# A minibinder against a PIN domain nuclease: what each mutation did

Target, a PIN domain nuclease from the TACK group: MRDSYLLDSSAIYPLLDYLEATDTEKIHILRLTLYEIGNIIWKEHYLFKRIKDAEKTCILFHKFLSSLRILEDPPMNESMKIAVNRGLSFYDACYIAASEKHGLTLVSNDSKILKNSSAISFNDFRERTR

Starting binder, a minibinder of 67 residues: MKSKTERILREMMDFLLELTEEEAEEIDDPEEKEEAKKEVREVKSKIEKAYKEGKYGEAISILLKFL

Predicted structure:
């Protein structure tokens, strides 16, 4: 069985640093991931003032994320069931629901996701794909 | 062999740098214009050096910090 992965937004920046060693044909994200990254860029620009040009930064990330395999977000009820049963945010549950539905290994640095799913950290992902 | 994603990102980074050069040319104040143009040239040079060394993650990081 070929290993294929679903990355949440916490794994996107580390993926850029590891891009040379990554088979991007095996990398999935959700449509939701685009919005989460867009919001991070907005915060980095507006709140933290670490990005001067949010629009150009957004263009770069949009192109990057669009080059990966984008899955449609899971049905709301499937994600909500996981959120309620595991005490997670709805957005965290979306990633878990999608990974389980599609048989993908979820990659996340979020502690709640790591504790409440079969997800692996980005460091573990790096070890598996070395 | 470079991945599809690496090729796409390199093309987009080149496009964004070209756009930034065009914006610098439109700056009215001569001193600000020349400083902006110098900054773009310096960033392009650092990025190209990283590419020649096969350090694609570093090249992307350089552009992100510039933006």
């Amino acid at each position: 069985m070929r290993d294929s992965y679903l990355l949440d937004s916490s794994a996107i920046y580390p993926l850029l640093d590891y891009l040379e060693a990554t088979d991007t044909e095996k990398i999935h994200i959700l449509r939701l991931t685009l919005y989460e990254i867009g919001n991070i860029i907005w915060k980095e620009h507006y709140l933290f003032k670490r990005i001067k040009d949010a629009e150009k930064t957004c263009i770069l990330f949009h192109k990057f994320l669009s080059s990966l395999r984008i899955l449609e977000d899971p049905p709301m009820n499937e994600s909500m069931k996981i959120a309620v049963n595991r005490g997670l945010s709805f957005y965290d549950a979306c990633y878990i629901a999608a990974s389980e539905k599609h048989g993908l290994t979820l990659v996340s640095n979020d502690s709640k996701i790591l504790k409440n799913s079969s997800a692996i950290s980005f460091n573990d992902f790096r070890e598996r794909t070395r | 062999m470079k991945s599809k994603t690496e090729r796409i990102l390199r093309e987009m980074m080149d496009f964004l740098l070209e756009l930034t050069e065009e914006e610098a040319e439109e700056i009215d104040d001569p001193e600000e214009k020349e400083e902006a143009k110098k900054e773009v040239r310096e960033v392009k040079s650092k990025i190209e050096k990283a590419y020649k060394e096969g350090k694609y993650g570093e090249a992307i990081s350089i552009l992100l910090k510039f933006l």

The site is a mostly helical patch of the target. Tyr13, Leu16, Asp17, Leu19, Glu20 and Thr24 lie along one edge, and Lys56, Thr57, Ile59, Leu60, Phe61, Lys63, Phe64 and Ser67 form the other. Lys52, Asp53 and Leu68 sit in loops. The surface is therefore greasy in the middle, with lysines and acids around it.

The starting binder met this patch with two helices. From helix 1, Thr5, Ile8, Leu9, Met12 and Leu16 covered the stretch from the target's Thr24 and Ser67 to its Lys56, where Glu23 added a salt bridge. From helix 3, Tyr56, Gly57, Ile60 and Leu64 faced the target's Leu16, Glu20, Leu60 and Phe61, and Leu67 closed the end near Lys52, Asp53 and Lys56.

Every structure and every binding outcome below was computed, and none was measured. Each round is compared with the parent sequence, the best design up to that point.

## 1. Leu9Val and Glu23Leu

Both mutations fell in helix 1. Leu9 lay against the target's Phe64. Glu23 formed a salt bridge with the target's Lys56, though it also sat near the like-charged Asp53.

The Leu9Val, Glu23Leu variant was predicted to bind the target worse, so the parent sequence stayed in place. The modelled complex was too uncertain to read new contacts. A likely reason is that Leu23 had no charge to offer Lys56, but the shorter Val9 may have contributed.

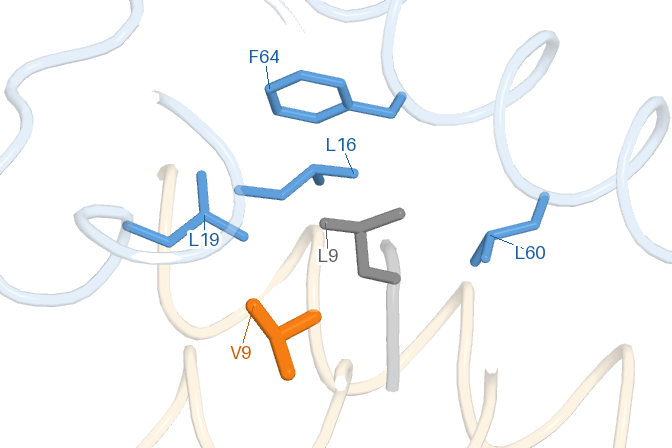
Close-up of Leu9Val near the target's Leu16, Leu19, Leu60 and Phe64, with the old side chain in gray, the new one in orange and the target's residues in blue. The close-ups each come from a single predicted structure, whose polar contacts are dashed; a bond that most other predictions lack is treated as absent in the text.

## 2. Met12Leu, Tyr56Asn, Ile60Leu and Leu67Gln

Met12 covered the target's Ile59, Leu60 and Lys63. In helix 3, Tyr56 touched Glu20 and hydrogen-bonded to it through its backbone, while Ile60 met Leu16. Leu67, at the chain's end, rested on Lys56 and shared backbone hydrogen bonds with Lys52 and Asp53.

With the four mutations introduced, the predicted affinity of the binder for the target fell far, and the parent sequence was kept. No trustworthy contacts could be read for the new residues. The loss of the aromatic ring at 56 may have mattered, but the round cannot separate it from the other three changes.

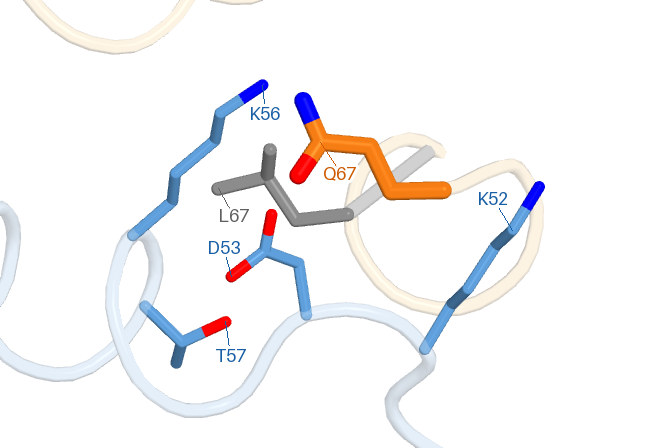
Close-up of Leu67Gln with the target's Lys52, Asp53, Lys56 and Thr57.

## 3. Thr5Pro, Ile8Val, Ile60Val and Phe66Leu

Thr5 touched the target's Leu19, Thr24, Phe64 and Ser67, with hydrogen bonds to Thr24 and Ser67. Ile8 sat on Lys63 and Ile60 on Leu16. Phe66 had no lasting contact with the target.

The computed verdict on this set was improved binding, and the variant became the new parent sequence. Pro5 lost the hydrogen bonds but still touched Thr24, Phe64 and Ser67, and reached Leu68. Val8 added Ser67 to Lys63. Val60 now met Tyr13, Leu16, Leu60 and Phe61, and this wider greasy contact may have helped. The four mutations came together, so none can be credited alone.

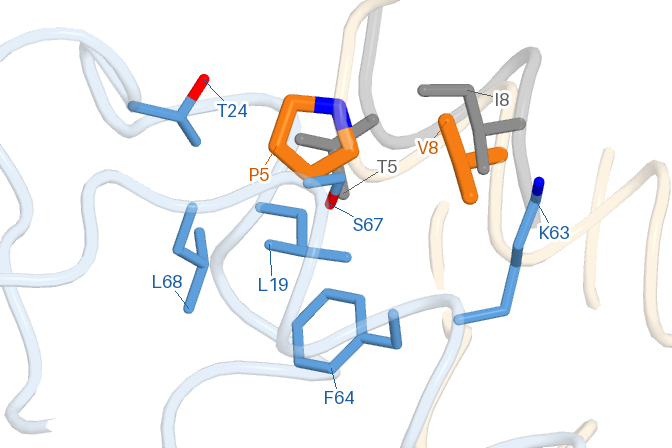
Close-up of Thr5Pro and Ile8Val with the target's Leu19, Thr24, Lys63, Phe64, Ser67 and Leu68.

## 4. Val8Lys and Gly54Leu

Val8 lay against the target's Lys63 and Ser67. Gly54, in the loop before helix 3, only grazed Leu16, Asp17 and Glu20.

Val8Lys with Gly54Leu was predicted to leave the binder's hold on the target much looser than the parent sequence's, and was not carried forward. Lys8 kept its contact with Lys63 but lost Ser67, while Leu54 gained a firmer contact with Glu20. Placing one lysine beside another probably cost binding through charge repulsion.

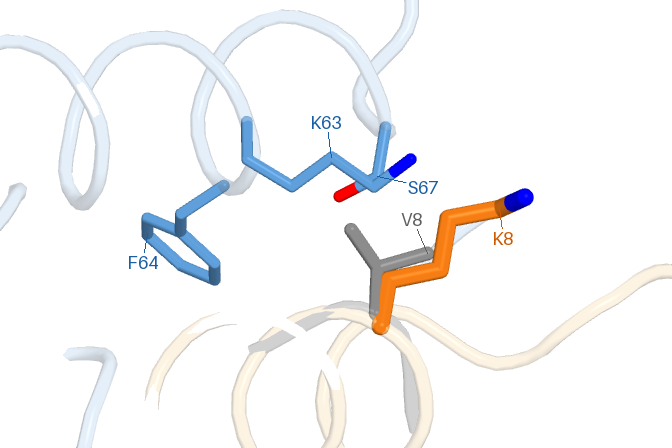
Close-up of Val8Lys with the target's Lys63, Phe64 and Ser67.

## 5. Met12Val and Leu67Ile

Met12 still covered the target's Ile59, Leu60 and Lys63, and Leu67 still rested on Lys56.

The Met12Val, Leu67Ile variant was predicted to bind the target far better, and it became the new parent sequence. Yet both new residues touched exactly what the old ones had. Elsewhere, Glu6 moved up against the target's Glu20, and Tyr56 lost its hydrogen bond to that residue. The contacts do not explain so large a gain. They show only that two branched, greasy side chains could replace the originals without giving up any partner.

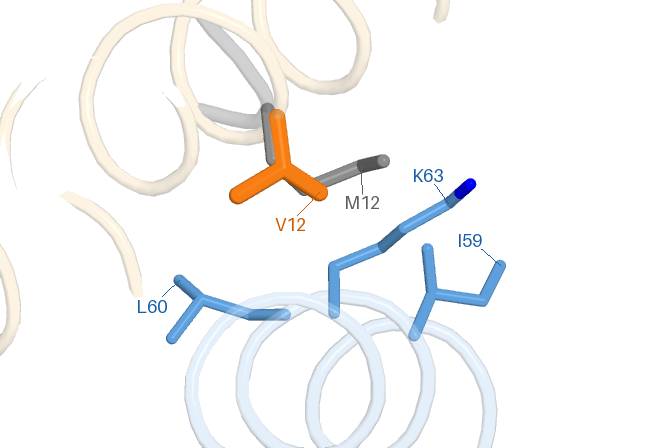
Close-up of Met12Val with the target's Ile59, Leu60 and Lys63.

## 6. Lys55Arg, Gly57Phe and Ile67Tyr

Lys55 brushed the target's Asp17. Gly57 made backbone hydrogen bonds to Tyr13 and Asp17, and Ile67 sat on Lys56.

In silico, Lys55Arg, Gly57Phe and Ile67Tyr in the binder strongly weakened binding to the target, and the parent sequence stood. This happened despite added contacts: Phe57 touched Tyr13, Leu16 and Asp17, though it kept only the hydrogen bond to Asp17, and Tyr67 gained Asp53 along with backbone hydrogen bonds to Lys52 and Asp53. The two aromatic side chains may simply have been too large for their places.

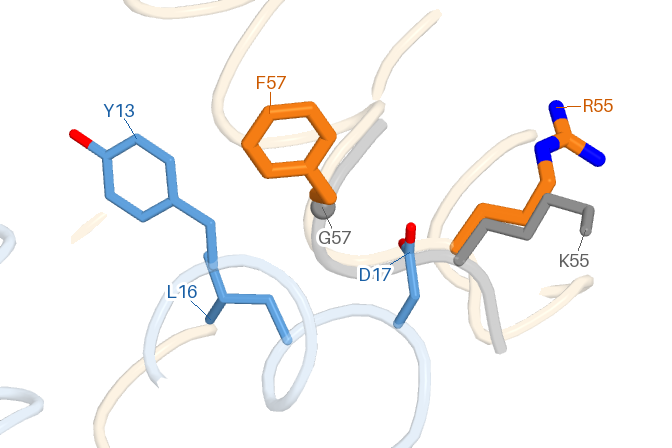
Close-up of Gly57Phe and Lys55Arg with the target's Tyr13, Leu16 and Asp17.

## 7. Tyr56Gly, Gly57His and Glu58Gln

Tyr56 now touched the target's Leu16, Leu19 and Glu20, with a backbone hydrogen bond to Asp17. Gly57 held Tyr13 and Asp17 through its backbone, and Glu58 lightly touched Asp17.

With these mutations introduced, the affinity of the binder for the target was predicted to fall, and the parent sequence remained. Gly56 kept its backbone hydrogen bond but had no side chain to reach Leu16, Leu19 or Glu20, which is the likeliest loss. His57 gained contacts with Tyr13 and Asp17, but these did not make up the difference.

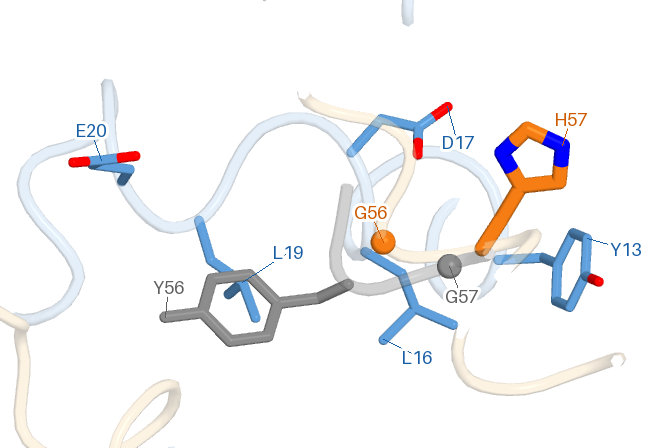
Close-up of Gly57His and Tyr56Gly with the target's Tyr13, Leu16, Asp17, Leu19 and Glu20.

## 8. Glu6Asp, Val12Lys and Val60Ile

Glu6 touched the target's Leu19 and Glu20, the second an acid like itself. Val12 covered Ile59, Leu60 and Lys63. Val60 met Tyr13, Leu16, Leu60 and Phe61.

The predicted verdict on the three together was sharply reduced binding, so none was carried forward. Asp6 no longer rested against Glu20 but stayed close enough for like charges to face each other. Ile60 lost Tyr13. Lys12 kept all its partners, but it brought a positive charge to Lys63 and to a greasy surface, a probable cost.

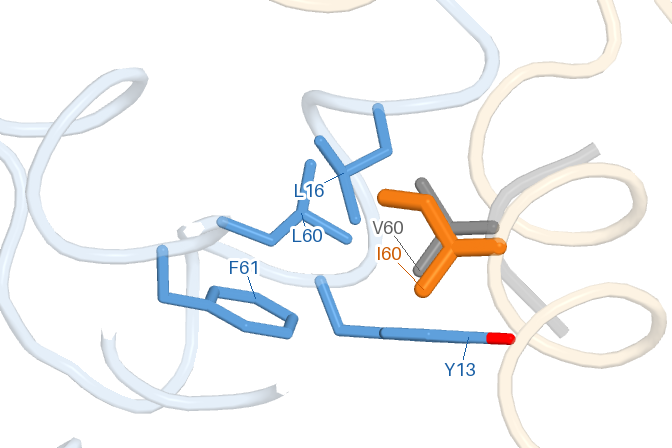
Close-up of Val60Ile with the target's Tyr13, Leu16, Leu60 and Phe61.

## 9. Glu6Asn, Leu9Phe and Phe15Met

Glu6 was again the residue against the target's Leu19 and Glu20. Leu9 lay between Leu60 and Phe64, and Phe15 had no steady contact with the target.

This variant's hold on the target was predicted to be far looser than that of the parent sequence, which was retained. The model gave no reliable placement for the new residues. Phe9 is bulkier than leucine and may have fitted poorly, but the round does not isolate it.

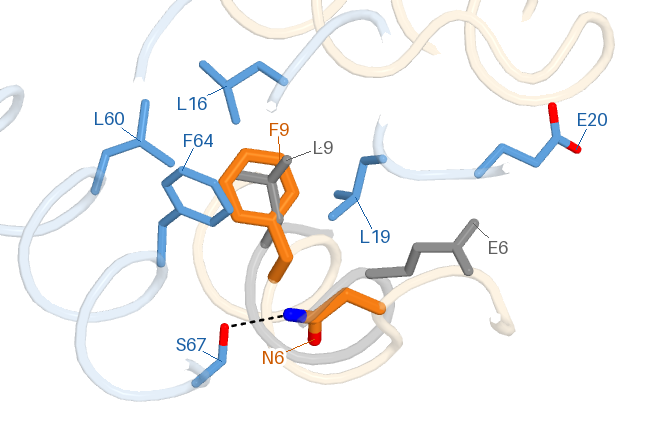
Close-up of Leu9Phe and Glu6Asn with the target's Leu16, Leu19, Glu20, Leu60, Phe64 and Ser67.

## 10. Pro5Leu, Val8Leu and Leu9Lys

These were three near neighbors on helix 1. Pro5 touched the target's Thr24, Phe64, Ser67 and Leu68; Val8 touched Lys63 and Ser67; Leu9 touched Leu60 and Phe64.

The variant was predicted to bind the target much worse, and the parent sequence stayed. Again the contacts could not be read with confidence. Lys9 would have set a charge against two greasy residues, a plausible cause, though Leu5 and Leu8 changed at the same time.

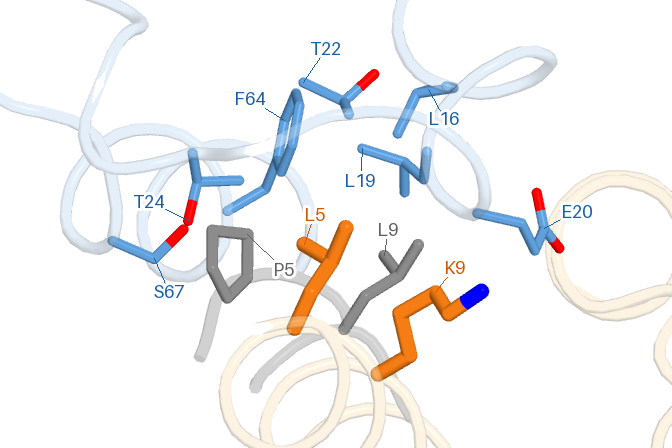
Close-up of Pro5Leu and Leu9Lys with the target's Leu16, Leu19, Glu20, Thr22, Thr24, Phe64 and Ser67.

## 11. Val8Ile, Leu19Phe, Thr20Ala and Ser61Asp

Val8 kept its place on the target's Lys63 and Ser67. Leu19 lay on Lys56, which Thr20 only grazed. Ser61 hydrogen-bonded to Tyr13.

The four mutations in the binder were predicted to weaken binding to the target, and were dropped. Ile8, Phe19 and Asp61 all kept their predecessors' partners, while Ala20 lost its faint contact and Leu16 came away from Leu60. These small shifts do not clearly explain the result.

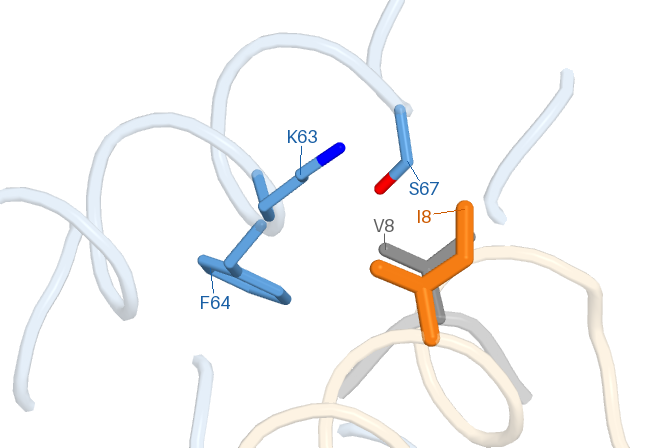
Close-up of Val8Ile with the target's Lys63, Phe64 and Ser67.

## 12. Tyr51Lys, Glu58Lys, Val60Gln and Ile67Ala

Tyr51, in helix 2, skimmed the target's Glu20, and Glu58 skimmed Asp17. Val60 met Tyr13, Leu16, Leu60 and Phe61, and Ile67 sat on Lys56.

With this set introduced, the modelled affinity of the binder for the target fell by a wide margin, leaving the parent sequence unchanged. Gln60 kept Leu60 and Phe61 but lost Tyr13 and Leu16. Ala67 was left with a faint touch on Lys52. Less greasy surface at both positions probably weakened the interface.

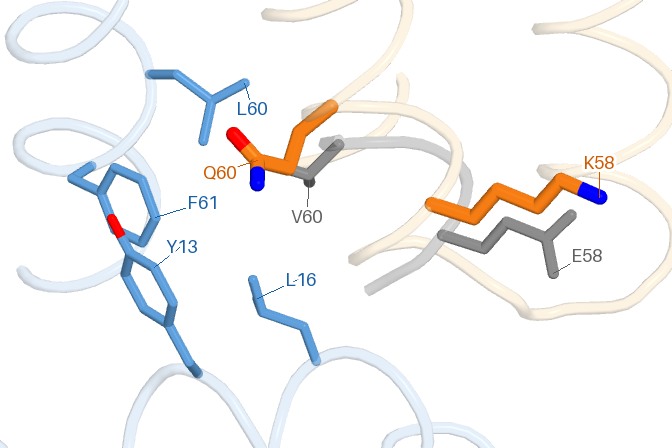
Close-up of Val60Gln and Glu58Lys with the target's Tyr13, Leu16, Leu60 and Phe61.

## 13. Val8Ile, Leu19Ile, Glu53Lys and Ser61Asp

Val8Ile and Ser61Asp returned, at residues touching the target's Lys63 and Ser67 and its Tyr13. Leu19 lay on Lys56. Glu53 had no steady partner.

The computed verdict was unchanged binding, within what the prediction could tell apart, and the parent sequence was kept. Ile8 held the same contacts, Asp61 added to its contact with Tyr13, Ile19 only skimmed Lys56, and Lys53 came near Glu20. Ile8 and Asp61 were thus tolerated here, so the loss in round 11 may have owed more to Phe19 or Ala20.

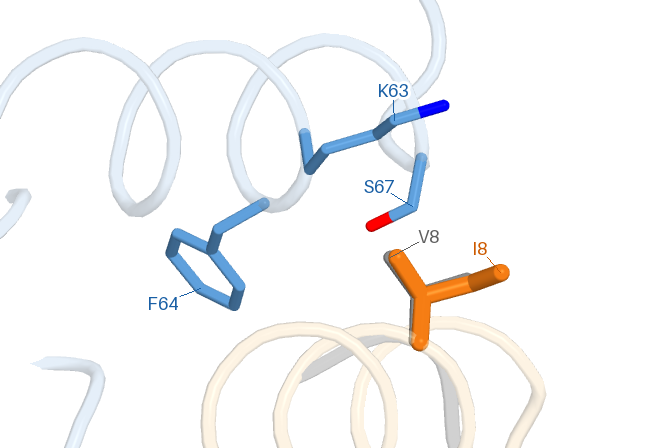
Close-up of Val8Ile with the target's Lys63, Phe64 and Ser67.

## 14. Glu23Lys and Leu63Tyr

Glu23 held its salt bridge with the target's Lys56. Leu63, in helix 3, touched Leu60 only lightly.

Glu23Lys with Leu63Tyr was predicted to leave the hold on the target far looser, and the parent sequence stood. Lys23 lost all steady contact, while Tyr63 settled more firmly on Leu60. Val12 also lost Ile59, and Tyr56 lost Leu16. Swapping an acid for a base opposite Lys56 likely turned attraction into repulsion.

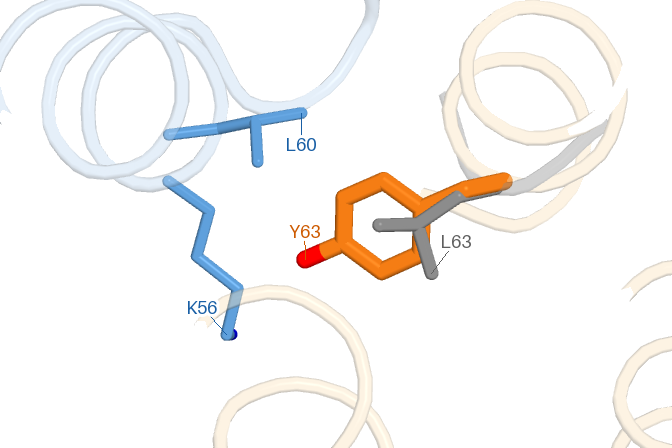
Close-up of Leu63Tyr with the target's Lys56 and Leu60.

## 15. Pro5Tyr, Leu16Ala and Lys65Arg

Pro5 touched the target's Thr24, Phe64, Ser67 and Leu68. Leu16 covered Lys56 and Leu60. Lys65 made a backbone hydrogen bond to Lys52.

The variant was predicted to bind the target much worse and was not carried forward. No dependable new contacts emerged. Ala16 is much smaller than leucine and probably gave up greasy contact, though Tyr5 may also have disturbed the helix's start.

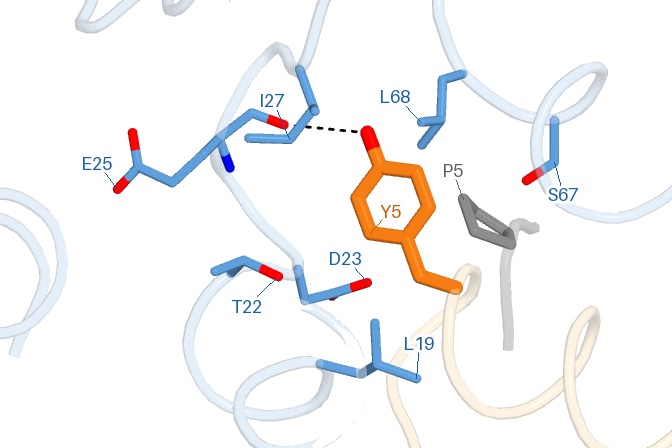
Close-up of Pro5Tyr with the target's Leu19, Thr22, Asp23, Glu25, Ile27, Ser67 and Leu68.

## 16. Leu19Val, Glu39Asp and Gly54Ala

Leu19 lay on the target's Lys56. Glu39, in helix 2, had no steady contact. Gly54 grazed Leu16, Asp17 and Glu20.

Together, these mutations in the binder were predicted to strengthen binding to the target, and the variant became the new parent sequence. Val19 had a fainter touch on Lys56, Asp39 still had no partner, and Ala54 settled against Glu20. Leu9 lost Leu60. The contacts changed too little to account for the gain.

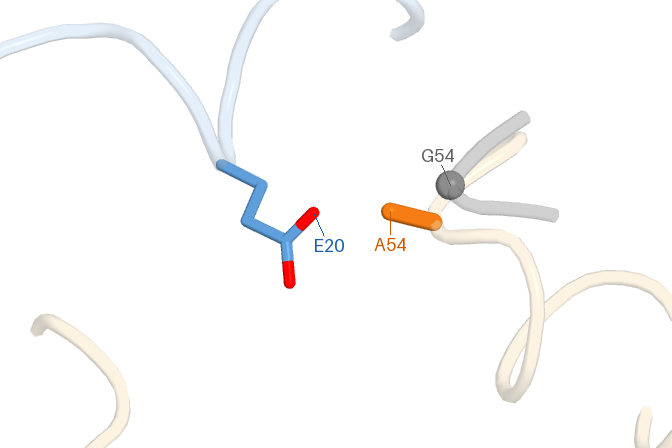
Close-up of Gly54Ala with the target's Glu20.

## 17. Ser45Ala and Lys65Asp

Ser45, in helix 2, had no steady contact with the target. Lys65 lightly touched Lys52.

With both introduced, the predicted affinity of the binder for the target held about steady, so the parent sequence was kept. Ala45 remained without a partner. Asp65 made a backbone hydrogen bond to Lys52, and Ile67 gained Asp53, but these additions brought no clear benefit.

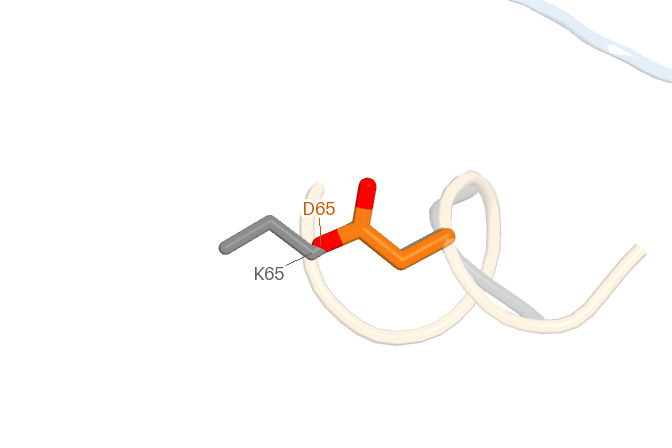
Close-up of Lys65Asp, with no target residue close enough to be drawn.

## The final design

The best design overall was the one from round 16, predicted to bind far better than the starting binder. It carries Thr5Pro, Ile8Val, Met12Val, Leu19Val, Glu39Asp, Gly54Ala, Ile60Val, Phe66Leu and Leu67Ile.

Final binder: MKSKPERVLREVMDFLLEVTEEEAEEIDDPEEKEEAKKDVREVKSKIEKAYKEAKYGEAVSILLKLI

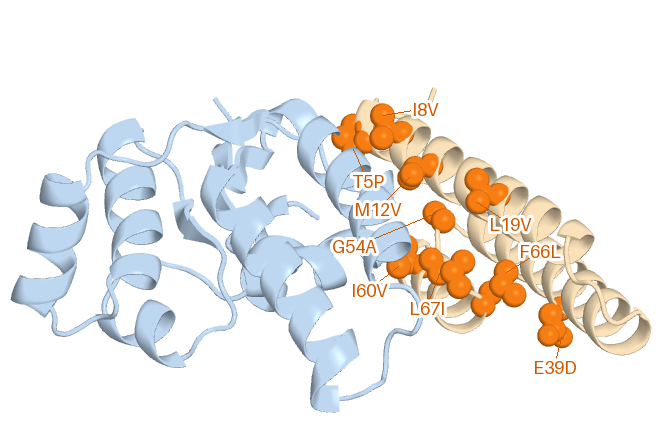
The whole final complex, with the target in pale blue, the binder in pale orange and the side chains that differ from the start as orange spheres.

## What this target wants from a binder

The predictions favor a greasy stripe along helix 1. Position 9 favors leucine: valine, phenylalanine and lysine all appeared in weaker variants. Positions 8 and 12 favor branched, uncharged side chains near the target's Lys63, and lysine at either came with a large predicted loss. Valine led at both, with isoleucine also tolerated at 8. Leucine at 16 is worth keeping, as is proline at 5.

At position 23, the predictions favor a glutamate facing the target's Lys56, since both leucine and lysine coincided with losses. Glu6 also looks worth keeping, despite its closeness to Glu20.

On helix 3, they favor tyrosine at 56, glycine at 57, where the backbone bonds to Tyr13 and Asp17, and valine at 60 among Tyr13, Leu16, Leu60 and Phe61. At the end of the chain, isoleucine at 67 did best against Lys56, ahead of leucine, glutamine, tyrosine and alanine. Alanine at 54 appeared in a gain, and leucine there in a large loss.

The things to avoid are added positive charge near Lys56 and Lys63, large side chains at 57, and polar ones in the greasy center. More contacts did not reliably mean better predicted binding. Most of these mutations were tested in groups, so each preference is a lead to test singly, not a settled rule.